# Fitting a minibinder to the helical face of a Pseudidiomarina toxin

The binder covers a surface of this Pseudidiomarina toxin made of a short N-terminal strand and the two helices that follow it. Hydrophobic side chains lie in the middle, with charged and polar ones around them. The binder, 77 residues long, meets this surface mainly through its second and fourth helices. None of these binders has been made or assayed, and both the structures and the binding effects are computed.

Target sequence: MLSYKFTSQALADLIEIREYSQSHWGSKQSDTYSQQIETALHLLSEFPDLGRVYSELDNSFRGYSVSSQIIFYRVNKNILVVHGILHQRMLPHRILTDSKENK

Starting binder: MSPEAKRILEKIEKFKAASTPEEKLEQIKLLADDIANIEKYGFTDEEKAAIRKVADKLAKEGGYARQLAMLILAQLN

Computed backbone of the complex, before any changes:
Amino acid sequence: MLSYKFTSQALADLIEIREYSQSHWGSKQSDTYSQQIETALHLLSEFPDLGRVYSELDNSFRGYSVSSQIIFYRVNKNILVVHGILHQRMLPHRILTDSKENK
Amino acid sequence: MSPEAKRILEKIEKFKAASTPEEKLEQIKLLADDIANIEKYGFTDEEKAAIRKVADKLAKEGGYARQLAMLILAQLN
């Protein structure tokens, strides 16, 4: 099972998702959604190849869908690094910008 | 204990003292930059254990406390 960690932008994405969920659906639904993301991260830590390759970003990036969001990640030195969590309707080009800065 | 470890622990105490969900979320936002940089700070095993002990207690509480704990514990690995 890999360890996982977040880039600064992925942390910001999680916080923004929590804030949006709280304000639109309340605490109970926000908690449920946060638990779904946590469960997905644990699953990806065990099975990192579950996400599909996003070659439009680069061949090292994978995406895994949780509800209406996609977790964008890659494995670096046996650590699963979450680079962003974006709504599935968003273009993921921001992930490329962040990955250049996290090199 | 380093200034960075003390600052993180102090911000966690401010989070715990916050009374509304909006205030708790704001305290998480103020912690986010330190959380993202935990590895860069080069904490000793003792400093990591102190932060982990507090984060493990938060993880049992649910809600924003559990979210904060998840963010911290991921970065301590």

Each round mutates the parent sequence, meaning the best design up to that point.

## Round 1: G63W+M70V

G63W+M70V is expected to reduce affinity sharply. The binder's G63 sits in the loop before helix 4 and only grazes the target's R18 and D31, while M70, on that helix, rests against the target's E38. The variant has no reliable docked position. Tryptophan may crowd the loop, or the shorter, branched valine may suit the helix poorly, but the two effects cannot be separated here. We keep the parent sequence.

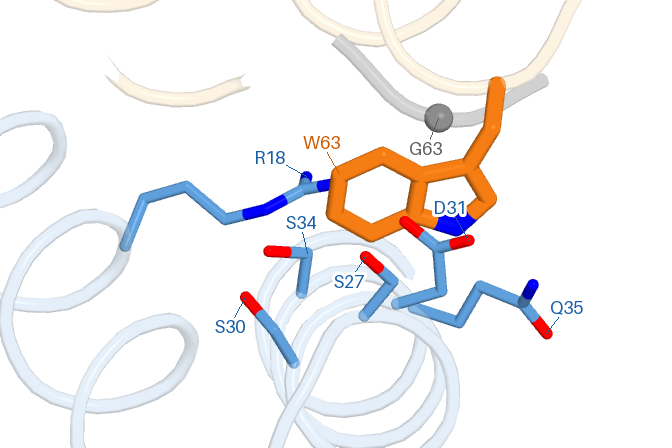
G63W is overlaid on the parent's pose, with the old residue in gray, the new one in orange, and target residues including R18 and D31 in blue. The close-ups each come from a single predicted structure, whose polar contacts are dashed; the text counts only contacts that most of the models share.

## Round 2: R66K

R66K gives a predicted loss and is set aside. This helix 4 arginine forms a salt bridge with the target's E38, and so does the lysine, so the contacts alone do not explain the result. Perhaps the broad guanidinium group engages the carboxylate better than a single amine can.

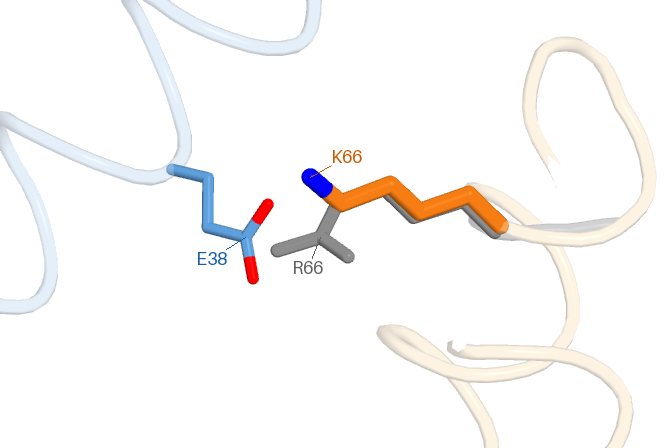
R66K is shown beside the target's E38.

## Round 3: K29L+R66Y

With K29L+R66Y, binding is predicted to diminish greatly. In the parent, K29 of helix 2 lies across the target's I15 and pairs with its E19, while R66 pairs with the target's E38. The variant cannot be placed with confidence, plausibly because both glutamates lose their positive partners at once. Neither mutation is kept.

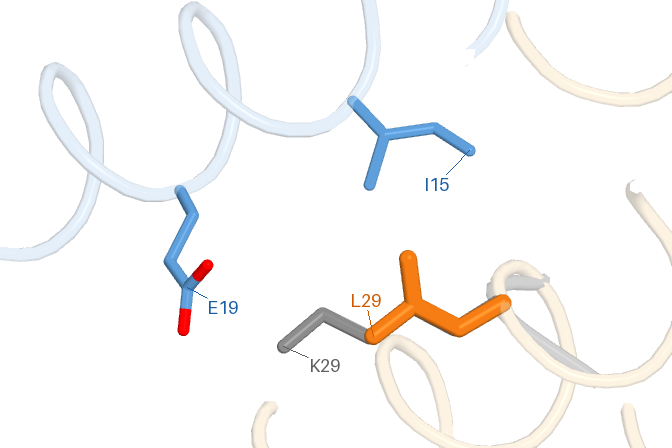
K29L is superimposed on the parent's pose near the target's I15 and E19.

## Round 4: Q75F

A large predicted loss follows Q75F, and the parent sequence stands. Near the end of helix 4, the glutamine touches the target's K5 and hydrogen bonds to the backbone of its F6. No dependable complex emerges with phenylalanine. A rigid, bulky ring may fit badly against this strand, and it offers the backbone no polar partner.

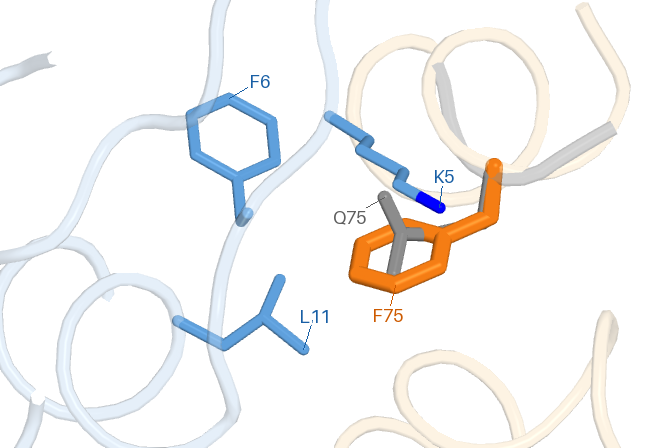
Q75F is laid over the parent's pose with the target's K5, F6 and L11.

## Round 5: G63W+R66K

G63W+R66K is predicted to diminish binding severely and is discarded. There is no trustworthy pose to compare with the parent, where G63 approaches the target's R18 and D31 and R66 bridges to its E38. R66K alone has a milder predicted cost, which suggests that the tryptophan adds harm of its own.

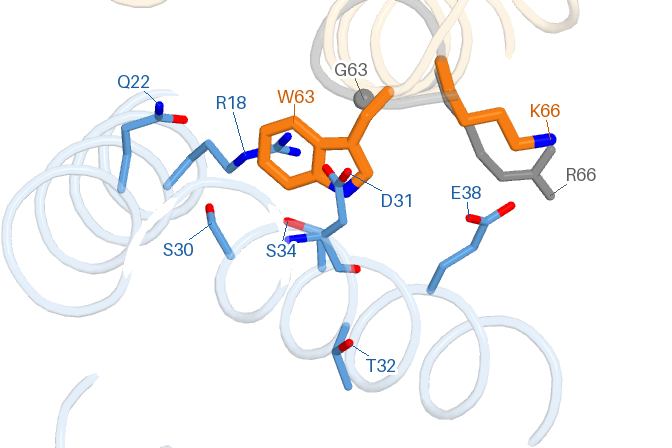
G63W+R66K is overlaid on the parent's pose among target residues including R18, D31 and E38.

## Round 6: L71A

For L71A, the predicted loss is large, so leucine stays. It reaches from helix 4 to the target's F6 and L11, where the strand meets the first helix. With only a methyl group there, the binder finds no convincing placement. The likely cause is a gap in the hydrophobic center of the interface.

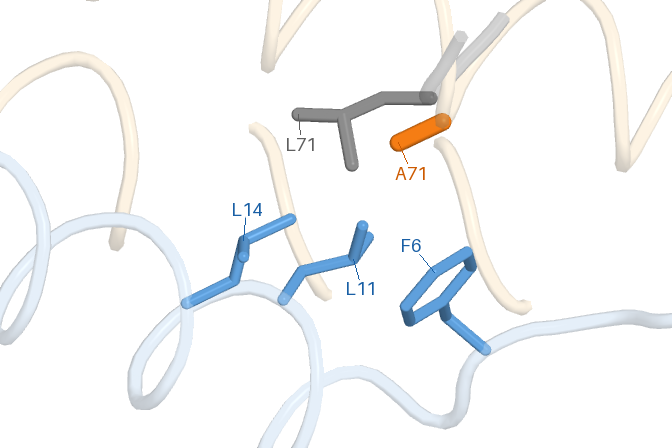
L71A is shown with the target's F6, L11 and L14.

## Round 7: Y64D

Y64D is expected to enhance affinity and enters the parent sequence. At the start of helix 4, tyrosine leans on the target's R18 and Q22 and hydrogen bonds to the latter. Aspartate trades those contacts for a salt bridge to R18. Farther along, the binder's Q67 gains a hydrogen bond to the target's S34, and L71 reaches the target's I15. The benefit need not come from the new charge pair, since removing the ring may simply let the helix settle better.

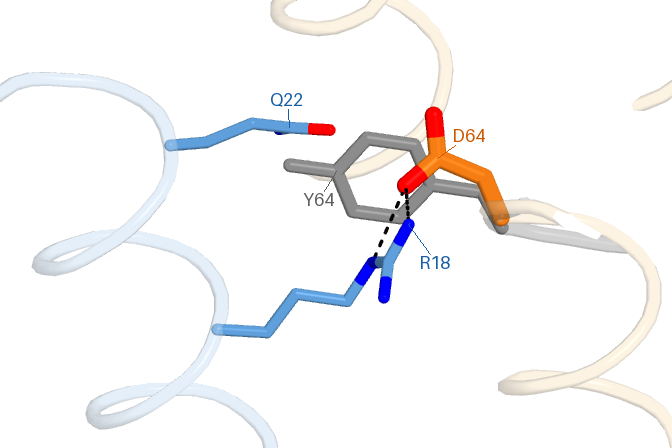
Y64D appears next to the target's R18 and Q22.

## Round 8: G63Y

G63Y brings a large predicted loss and is dropped. Where glycine hardly meets the target, tyrosine lies against the target's S27 and D31 and hydrogen bonds to S27. The binder's P21 also reaches that serine, but L71 loses the target's I15. Bulk in this loop may buy peripheral contacts at the expense of central packing, or disturb a turn that needs glycine's flexibility. Either reading also fits the tryptophan variants.

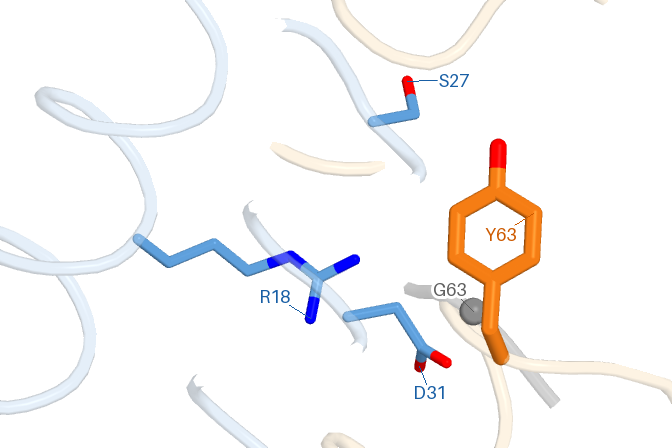
G63Y is drawn with the target's R18, S27 and D31.

## Round 9: Q75N

Q75N brings a predicted gain and is carried forward. Asparagine keeps the hydrogen bond to the backbone of the target's F6 and adds a contact with its K5, which glutamine lacks in the current parent. Meanwhile, the binder's L71 slips away from the target's I15. An amide one methylene shorter may let this end of the helix sit more snugly against the strand.

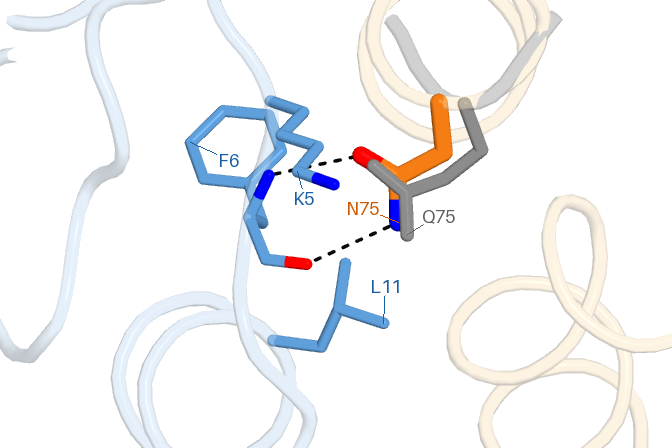
Q75N is shown alongside the target's K5, F6 and L11.

## Round 10: D64S+N75E

D64S+N75E is expected to reduce affinity greatly, leaving the parent sequence unchanged. The variant's binding position is uncertain. Serine cannot reproduce the salt bridge to the target's R18, and glutamate replaces the amide that meets the target's K5 and F6 backbone. A carboxylate could be costly beside a backbone carbonyl, though neither mutation is tested alone.

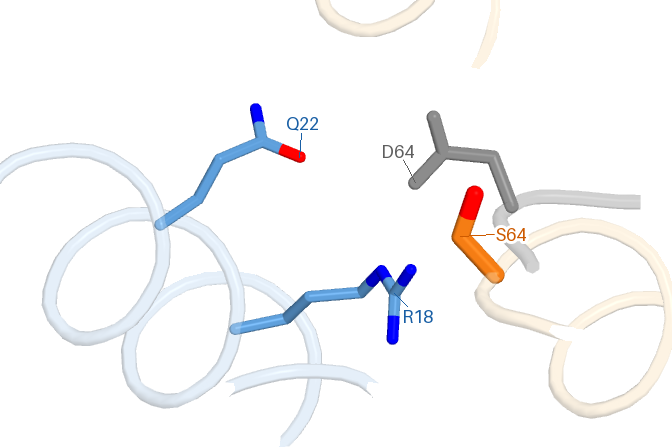
D64S is superimposed on the parent's pose beside the target's R18 and Q22.

## Round 11: K29R

Predicted binding is essentially unchanged by K29R, so lysine remains. Arginine likewise covers the target's I15 and pairs with its E19, and the binder's A32 picks up a contact with the target's L11. Both side chains offer an aliphatic stem and a positive tip, which seems to be enough here.

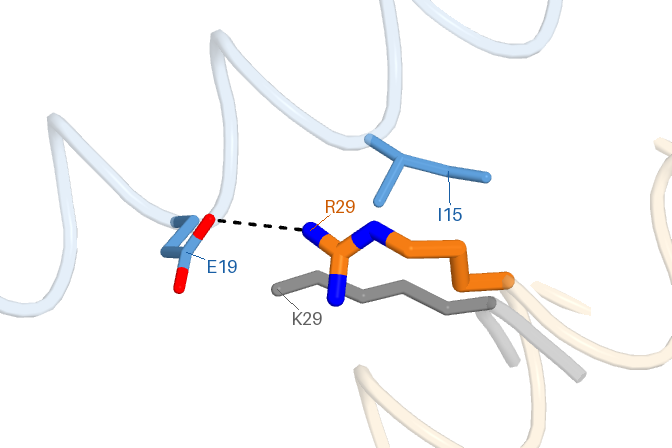
K29R appears with the target's I15 and E19.

## Round 12: A32K+Q67F

A32K+Q67F is predicted to boost binding, and both mutations join the parent sequence. On helix 2, alanine only brushes the target's L11 and I15, whereas lysine stretches over its L11, A12 and I15 and hydrogen bonds to its S8. On helix 4, phenylalanine gives up glutamine's hydrogen bond to the target's S34, stays against its R18, and adds its L14 and I15. The binder's P21 and L71 also gain contacts, with the target's Q22 and L14 respectively.

The two larger side chains probably bury more of the target's first helix, each from its own side. The credit belongs to the pair, as neither is isolated.

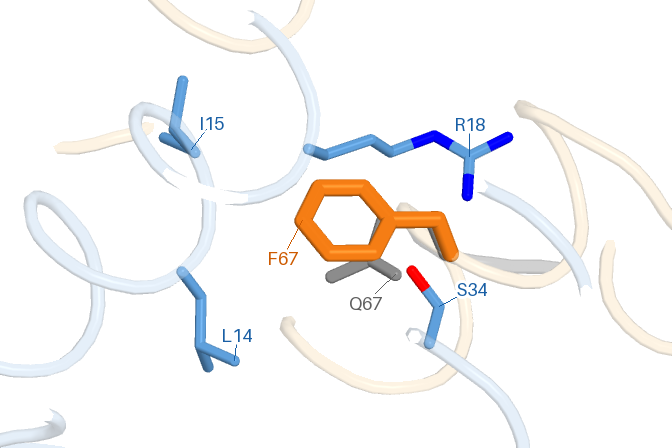
Q67F is shown among the target's L14, I15, R18 and S34.

## Round 13: D64A

D64A leaves expected affinity about where it is and is not adopted. The salt bridge to the target's R18 disappears, and alanine only skims that arginine and the target's D31. In this parent the charge pair appears dispensable, so the earlier predicted gain from Y64D may owe more to removing tyrosine.

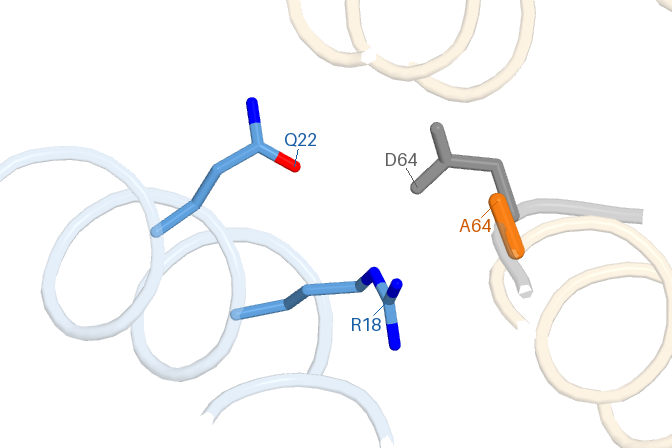
D64A is drawn near the target's R18 and Q22.

## Round 14: N75M

N75M yields neither a clear predicted gain nor a loss, and we retain asparagine. Methionine gives up the backbone hydrogen bond but lies against the target's K5 and F6. Packing by a flexible side chain may make up for the missing bond, in a way that the rigid phenylalanine apparently cannot.

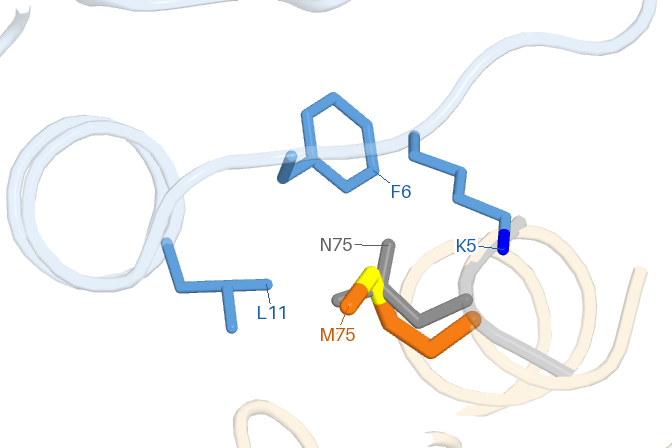
N75M is pictured with the target's K5, F6 and L11.

## Round 15: D64N

With D64N, predicted affinity holds steady, and the parent sequence is kept. Hydrogen bonds to the target's R18 and Q22 replace the salt bridge, and the binder's P21 gains a backbone hydrogen bond to that same glutamine. Aspartate, alanine and asparagine fare alike, suggesting that modest size matters more here than charge.

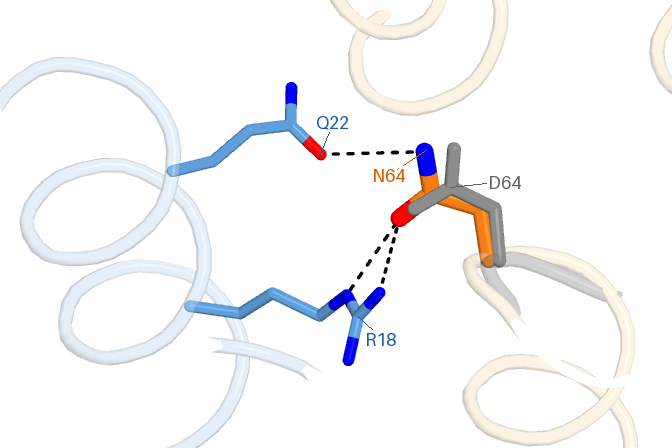
D64N is shown next to the target's R18 and Q22.

## Round 16: L71H

L71H is predicted to diminish binding sharply and is rejected. Leucine now touches the target's F6, L11, L14 and I15, and histidine keeps all but I15. The binder's D33 gains a hydrogen bond to the target's S8, while P21 loses the target's Q22. These changes look small beside the outcome, so the likely cost is burying polar ring nitrogens among hydrophobic neighbors.

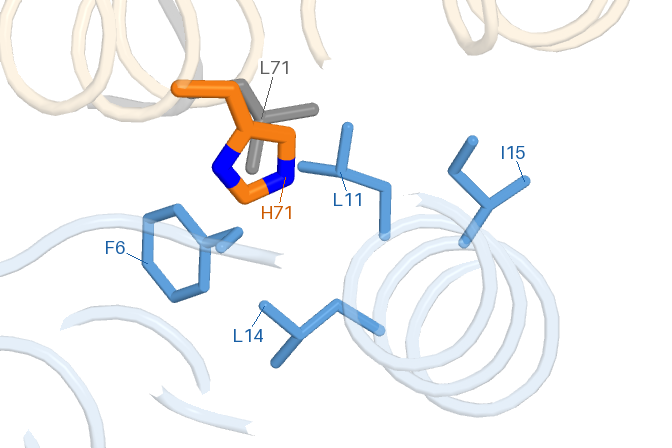
L71H appears among the target's F6, L11, L14 and I15.

## Round 17: P21H

No appreciable change in affinity is expected from P21H, and proline stays. Either residue, at the start of helix 2, rests against the target's Q22. This position lies on the rim of the interface, where there is probably room for different side chains.

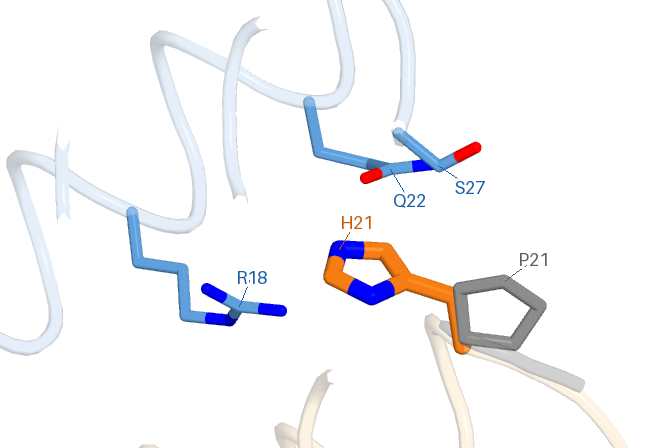
P21H is drawn with the target's R18, Q22 and S27.

## Round 18: A74P+N75Q

A74P+N75Q is predicted to be roughly neutral and is not carried forward. Proline keeps alanine's contacts with the target's Y4 and F6. Glutamine preserves the backbone hydrogen bond but leans on the target's F6 instead of its K5.

Elsewhere, the binder's R66 gains the target's Q35, and M70 gains the target's L14 and I37. The binder's P21, L25 and L71 lose the target's Q22, R18 and F6, respectively. These shifts may cancel out, and proline is perhaps tolerated because the helix is nearly at its end.

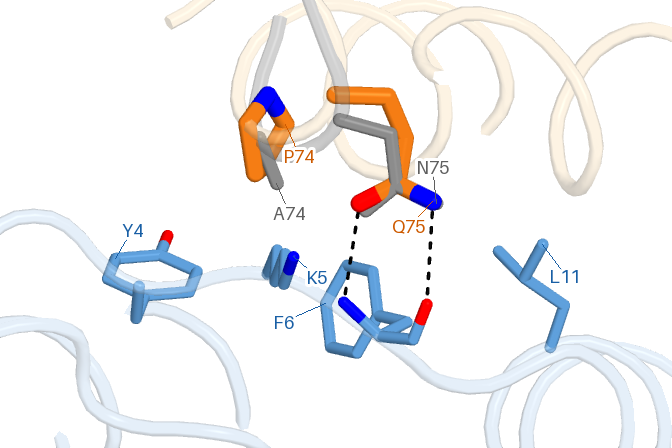
A74P+N75Q is shown with the target's Y4, K5, F6 and L11.

## Round 19: L71F

L71F makes little difference to predicted binding, so the parent sequence keeps leucine. Phenylalanine covers the same target residues, F6, L11, L14 and I15, although the binder's P21 loses the target's Q22. Taken with alanine and histidine, this suggests that the site needs both bulk and hydrophobicity but allows some variety in shape.

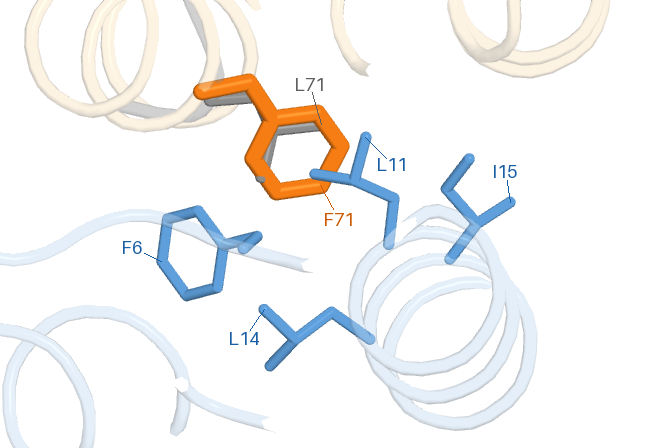
L71F is pictured among the target's F6, L11, L14 and I15.

## The resulting design: A32K+Y64D+Q67F+Q75N

The best design is the one from round 12, with a large predicted gain over the starting binder.

Final binder: MSPEAKRILEKIEKFKAASTPEEKLEQIKLLKDDIANIEKYGFTDEEKAAIRKVADKLAKEGGDARFLAMLILANLN

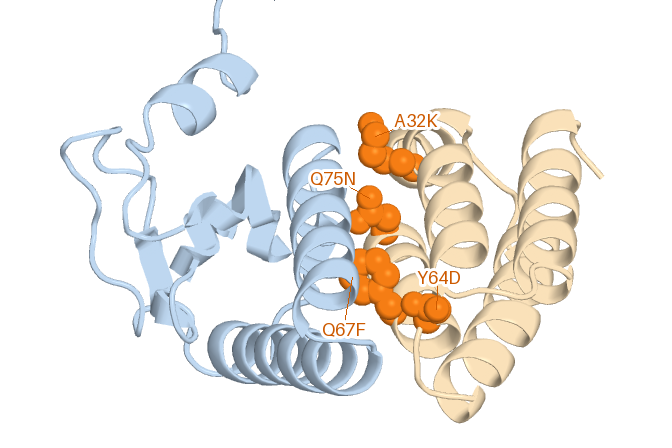
The whole final complex shows the target in pale blue and the binder in pale orange, with the side chains from A32K+Y64D+Q67F+Q75N as orange spheres.

## What this target wants from a binder

The predictions favor thorough coverage of the target's F6, L11, L14 and I15. Binder position 71 is central and does best with a large nonpolar side chain, leucine or phenylalanine. The binder's K32 and F67, favored as a pair, extend that coverage alongside its untested I28 and I35.

Around this center, the favored designs keep positive binder residues opposite the target's glutamates: lysine or arginine at 29 for E19, and preferably arginine at 66 for E38. Against the target's strand, binder position 75 suits asparagine, with methionine a comparable alternative. Binder position 64 does well with a compact residue, charged or not, and 63 is best left as glycine.

The predictions argue against bulky aromatics at binder positions 63 and 75, a small or polar residue at 71, and the combinations K29L+R66Y and D64S+N75E. Extra contacts at the rim bring no dependable predicted gain, so a well-filled hydrophobic center comes first.